# Fitting a nanobody to a DUF4364 family protein

How does a binder cover a surface that is partly oily and partly polar? This site on a DUF4364 family protein from a Clostridiales bacterium is largely helical, with aromatic and aliphatic side chains set among amides and charges. Burying the nonpolar groups is favorable, but polar groups that lose their water need new partners.

Target sequence: MAEVPQYRLGELERKLLTLYALSELGPCNNLQLIAFMSENDLMNYFDLQLALYELAQRGQVIREPVQGDERYTITPEGEQAITLFITRLGESALDKVRAAVPAFSEKMRRERELFATISHESRNEYHAQMGIAEGGMELMRLDISLPTAELADRFRAAWADKARAIYDFIIETLSGEDLV

Starting nanobody sequence: QVQLQESGGGLVQPGGSLRLSCAASGFTFSSSLMSWVRQAPGEGREWVSYILGNSDYTYYADSVKGRFTIARDNVKNTLYLLMDSLKSDDTAVYYCARENTFLPSPGPISGDGVWGQGTQVTVSS

Every structure and outcome here is a computed prediction, with no laboratory measurement behind it. Each design adds one mutation to the incumbent, the best design so far, and is compared with it. Numbering runs sequentially along each chain and follows no antibody scheme.

## 1. Y57S

Binder Y57, in CDR2, rests against target S38 and E39. Suppose serine replaces it. Does the nanobody become a poorer binder?

Result: Yes, it is predicted to be poorer, and Y57 stays. No reliable binding arrangement emerges. Serine keeps a hydroxyl but is probably too short to cover the same stretch of helix.

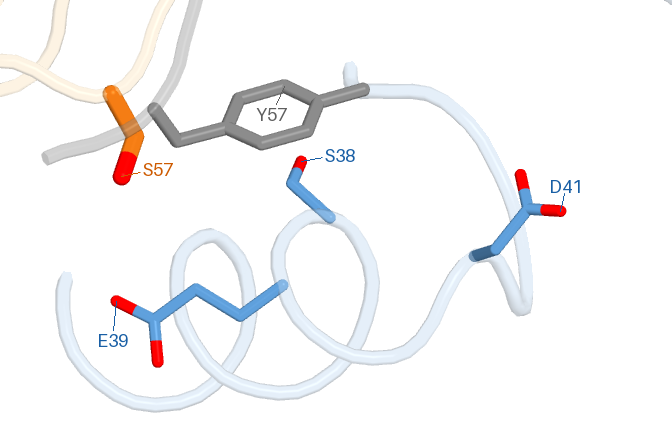
Y57S beside target S38, E39 and D41, with the old side chain gray, the new one orange and target residues blue. Throughout, dashed lines are the polar contacts of just the one model drawn; only those that persist from model to model count as bonds in the text.

## 2. P108K

Binder P108, in CDR3, just grazes target Y7. If only mutations that improve binding earn a place, does P108K qualify?

Result: It doesn't; predicted binding goes down. The nanobody's placement becomes uncertain. So faint a contact explains little, though proline's ring may help hold the loop in shape.

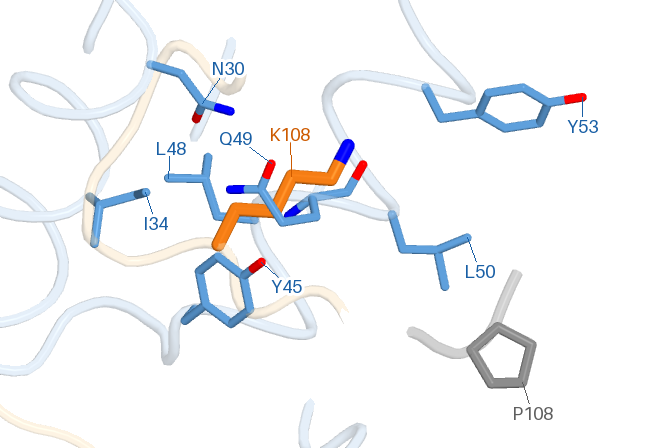
P108K laid onto the incumbent's pose, with target residues including Y45, Q49 and Y53.

## 3. T101P

In CDR3, binder T101 makes a backbone hydrogen bond to target N30 and nestles against L31 and I34. Should T101P bind worse than the incumbent?

Result: Yes, it is expected to bind worse. No convincing complex forms. Proline lacks a backbone NH and restricts the chain, which could disturb both the hydrogen bonding and the fit of threonine's position against the helix.

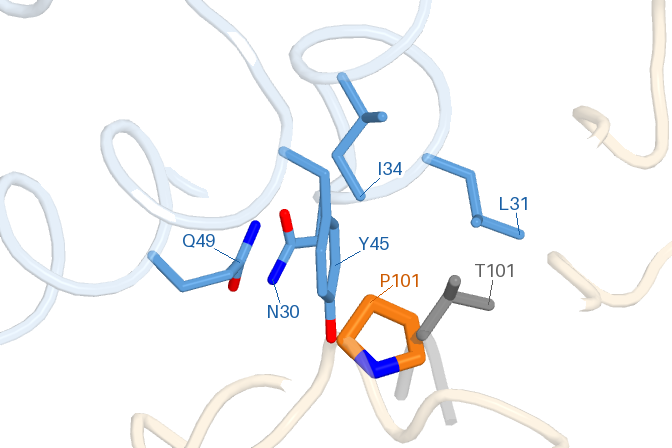
T101P with target N30, L31, I34 and Y45.

## 4. G26Q

Binder G26, in CDR1, has no consistent contact with the target. Is glutamine tolerated here without loss of affinity?

Result: Yes, with predicted affinity about unchanged, and the mutation is not carried forward. Glutamine finds no lasting partner either, which probably explains the indifference.

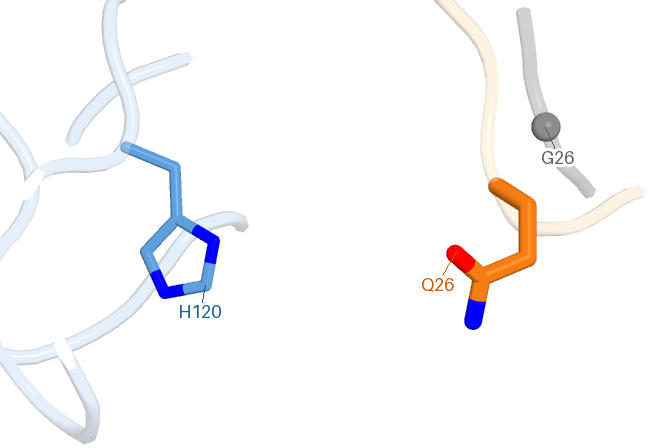
G26Q with target H120.

## 5. S105G

Binder S105, in CDR3, lightly brushes target Q49 and Y53. In which direction does glycine push binding?

Result: Downward, in the prediction. The variant has no well-defined docking position. Little direct contact is at stake, so the cost may come from giving the loop more backbone freedom.

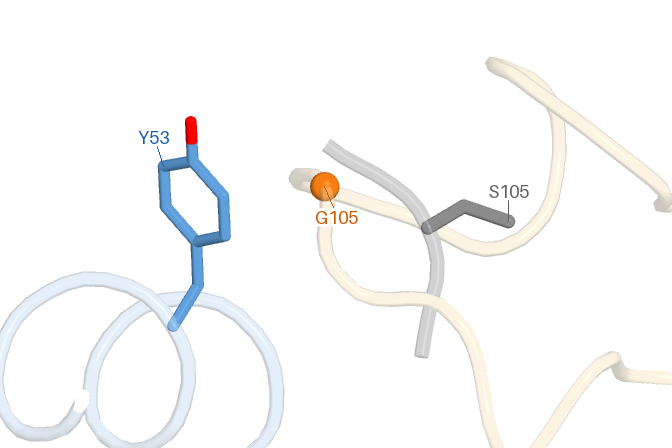
S105G with target Y53.

## 6. P108V

Return to binder P108 in CDR3 and its glancing contact with target Y7. What does valine do to the interaction?

Result: It loosens the modelled interaction, and the binding geometry is left unresolved. Nonpolar valine and charged lysine both fall short, suggesting that proline's backbone constraint is what matters.

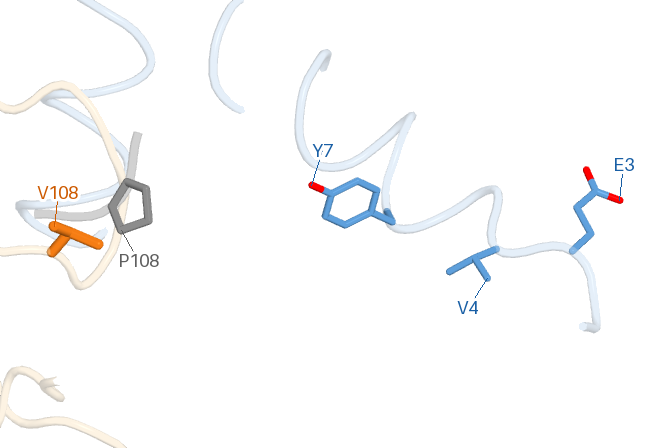
P108V with target E3, V4 and Y7.

## 7. Y50L

Binder Y50, in CDR2, lies against target Y45 and F46 and hydrogen bonds to the Y45 backbone. Would leucine here make a poorer binder?

Result: Yes, a poorer one by prediction. The nanobody cannot be placed with confidence. Leucine is hydrophobic, but it probably cannot stand in for a flat ring tipped with a hydroxyl.

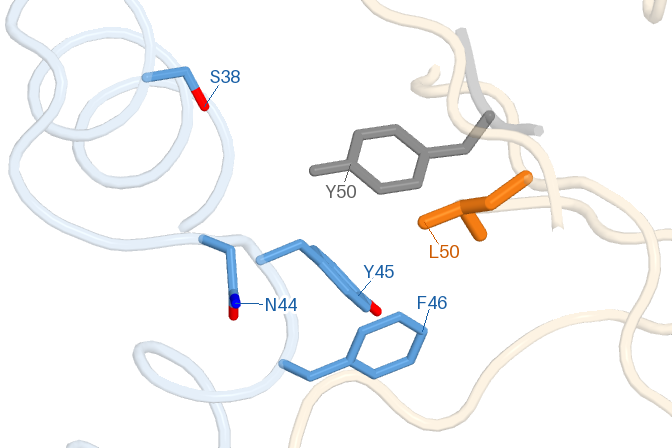
Y50L with target S38, N44, Y45 and F46.

## 8. S105Y

Binder S105 in CDR3, at the fringe of target Q49 and Y53, now becomes tyrosine. Does this qualify as an improvement?

Result: It doesn't; predicted binding is flat, and serine stays. Tyrosine only skims target Q49, so the position seems to have room for a ring without making use of it.

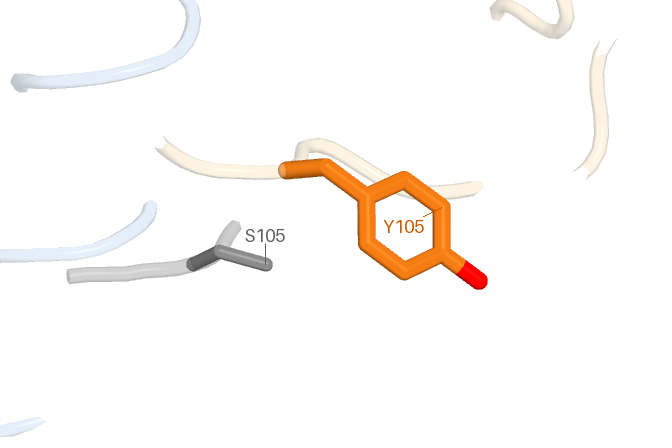
S105Y, with no target residue close enough to be drawn.

## 9. T101S

Serine removes one methyl group from binder T101, the CDR3 residue that bonds to target N30 and touches L31 and I34. Should this design bind worse?

Result: Yes, its computed binding is worse than the incumbent's. No dependable pose is found. Threonine's branched shape probably helps both to fill the nonpolar patch and to steady the backbone.

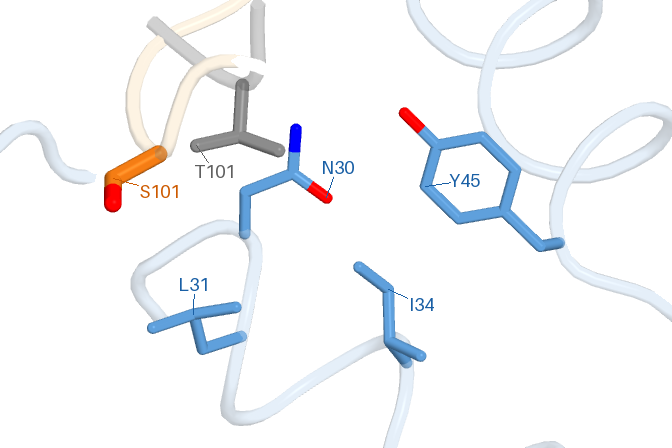
T101S with target N30, L31, I34 and Y45.

## 10. G53P

Binder G53, in CDR2, makes no persistent target contact. Is proline tolerated without loss of affinity?

Result: Yes, and predicted affinity even improves, making this design the incumbent. P53 now leans on target L31. The added nonpolar contact is a likely contributor, and a stiffer CDR2 may also lose less freedom on binding.

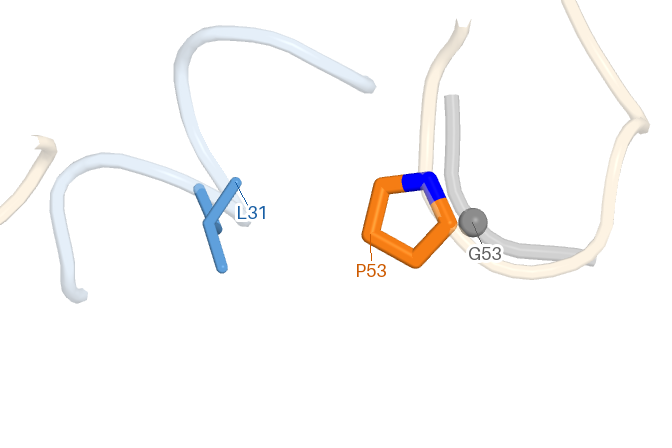
G53P with target L31.

## 11. Y59M

In the new incumbent, binder Y59 in CDR2 hydrogen bonds to target Q6 and sits against N44 and F46. Which way does methionine move binding?

Result: Predicted binding moves downward. M59 retains only the N44 contact, and binder Y50 also loses touch with target F46. Binder W47 and P104 gain contacts with target Q6 and Q49, respectively, but these apparently cannot repay the lost ring and hydroxyl.

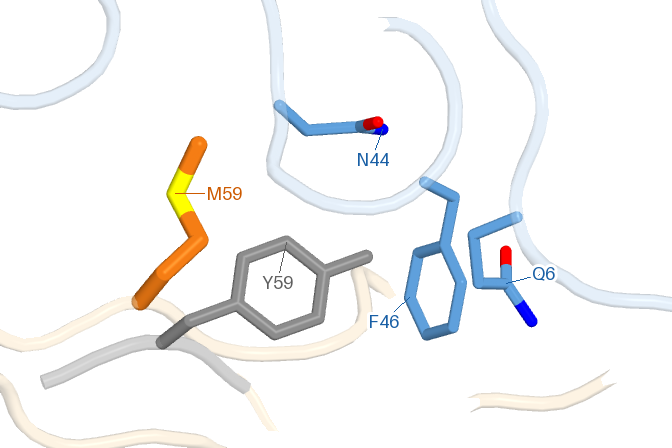
Y59M with target Q6, N44 and F46.

## 12. T101Q

Binder T101 in CDR3 still has its backbone bond to target N30 and its contacts with L31 and I34. What does glutamine do to the interaction?

Result: It greatly loosens the predicted interaction. Q101 keeps the N30 bond and the L31 contact but loses I34. Together with proline and serine, this suggests a spot closely fitted to threonine's short, branched side chain.

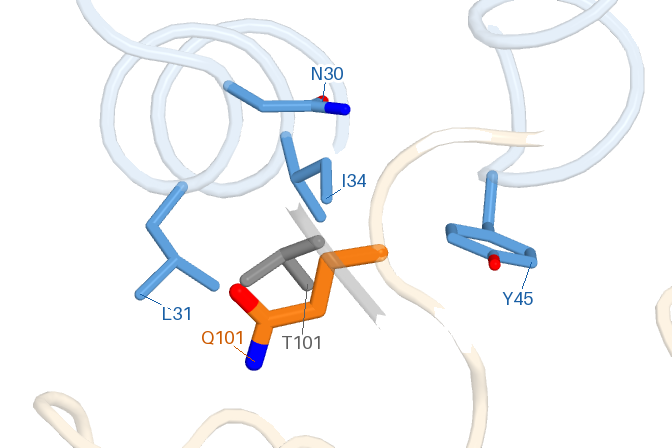
T101Q with target N30, L31, I34 and Y45.

## 13. G107N

Binder G107, in CDR3, makes marginal contact with target Y7. Suppose asparagine takes its place. Is the result a poorer binder?

Result: No, it is predicted to be a far better one, and the incumbent now carries G53P/G107N. N107 itself still only grazes Y7, but the pose shifts. In the binder's framework, E46 meets target Q6, while W47 gains a backbone hydrogen bond to Q6 and a contact with target N44. The benefit therefore seems indirect, perhaps through a change in the loop's preferred shape.

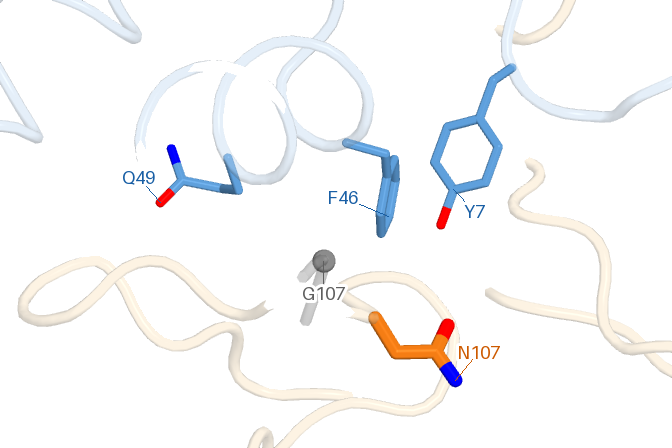
G107N with target Y7, F46 and Q49.

## 14. L52I

Binder L52, in CDR2, rests on target A35. Does its isomer, isoleucine, earn a place by improving binding?

Result: It doesn't; computed binding falls. I52 touches both target I34 and A35, so the contacts do not explain the loss. Branching nearer the backbone may strain the local fit.

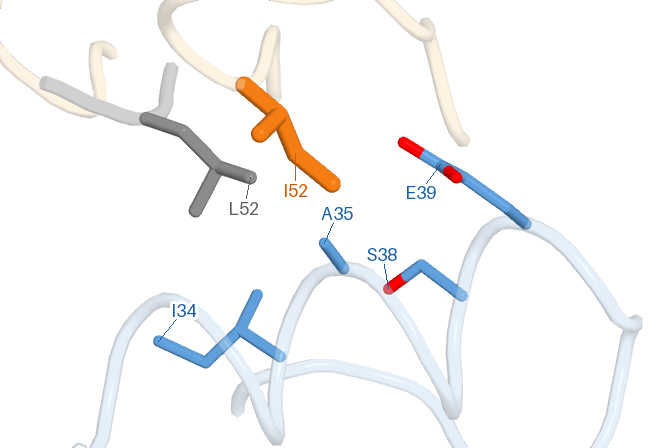
L52I with target I34, A35, S38 and E39.

## 15. S105D

Binder S105 in CDR3 now lies just within reach of target Q49, L50 and Y53. Should S105D bind worse than the incumbent?

Result: Yes, far worse in the prediction. D105 brushes only Q49. Elsewhere, binder E46 loses its contact with target Q6, W47 its hydrogen bond to Q6, and T101 its contact with target L31. Since tyrosine is tolerated in the starting design, charge is a likelier cause than size: a carboxylate is costly to dehydrate beside uncharged neighbors.

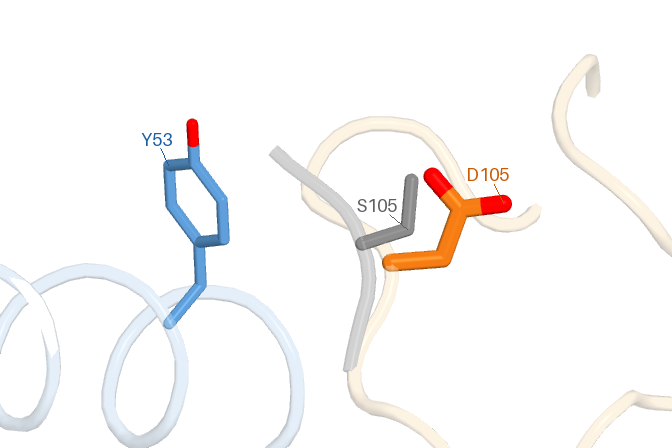
S105D with target Y53.

## 16. Y50N

Binder Y50 in CDR2 now contacts target N44, Y45 and F46, with hydrogen bonds to S38 and the Y45 backbone. Can asparagine replace it without loss of affinity?

Result: No, predicted affinity drops steeply, and no trustworthy pose remains. Neither polar asparagine nor nonpolar leucine serves here, so the position probably needs tyrosine's combination of reach, aromatic surface and hydrogen bonding.

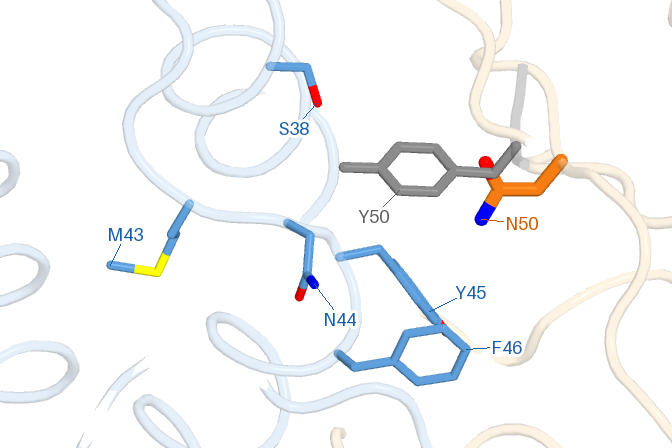
Y50N with target S38, M43, N44, Y45 and F46.

## What does this target want from a binder?

The best design overall is G53P/G107N. It is predicted to bind far better than the start, with moderate confidence in the modelled interface.

Final sequence: QVQLQESGGGLVQPGGSLRLSCAASGFTFSSSLMSWVRQAPGEGREWVSYILPNSDYTYYADSVKGRFTIARDNVKNTLYLLMDSLKSDDTAVYYCARENTFLPSPNPISGDGVWGQGTQVTVSS

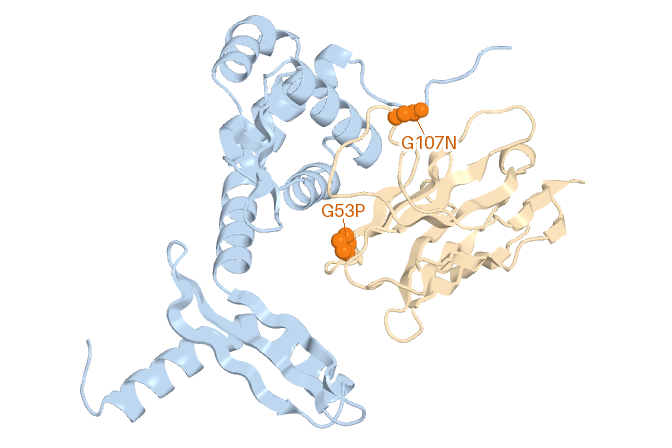
The final complex, with the target pale blue, the binder pale orange and the side chains of G53P/G107N as orange spheres.

The predictions favor broad coverage of target Y45 and F46. Binder Y50 supplies a ring and hydrogen bonds there, supported by L33, W47, E99, N100, P108 and I109. Elsewhere in CDR2, the predictions prefer tyrosines at 57 and 59, leucine at 52 against target A35, and proline at 53 against target L31.

In CDR3, they favor threonine at 101 beside target N30, L31 and I34, asparagine at 107, and proline at 108. Position 105 accepts serine or tyrosine, both uncharged. Binder P104 and P106 cover target Y53, and framework D62 forms a salt bridge with target R8, though no mutation tests these positions.

The predictions argue against trading the CDR2 tyrosines for nonaromatic residues, altering the branching at binder positions 52 or 101, removing proline from 108, and putting glycine or aspartate at 105. They also suggest care with CDR3 residues that hardly touch the target, since these can influence how the whole nanobody sits.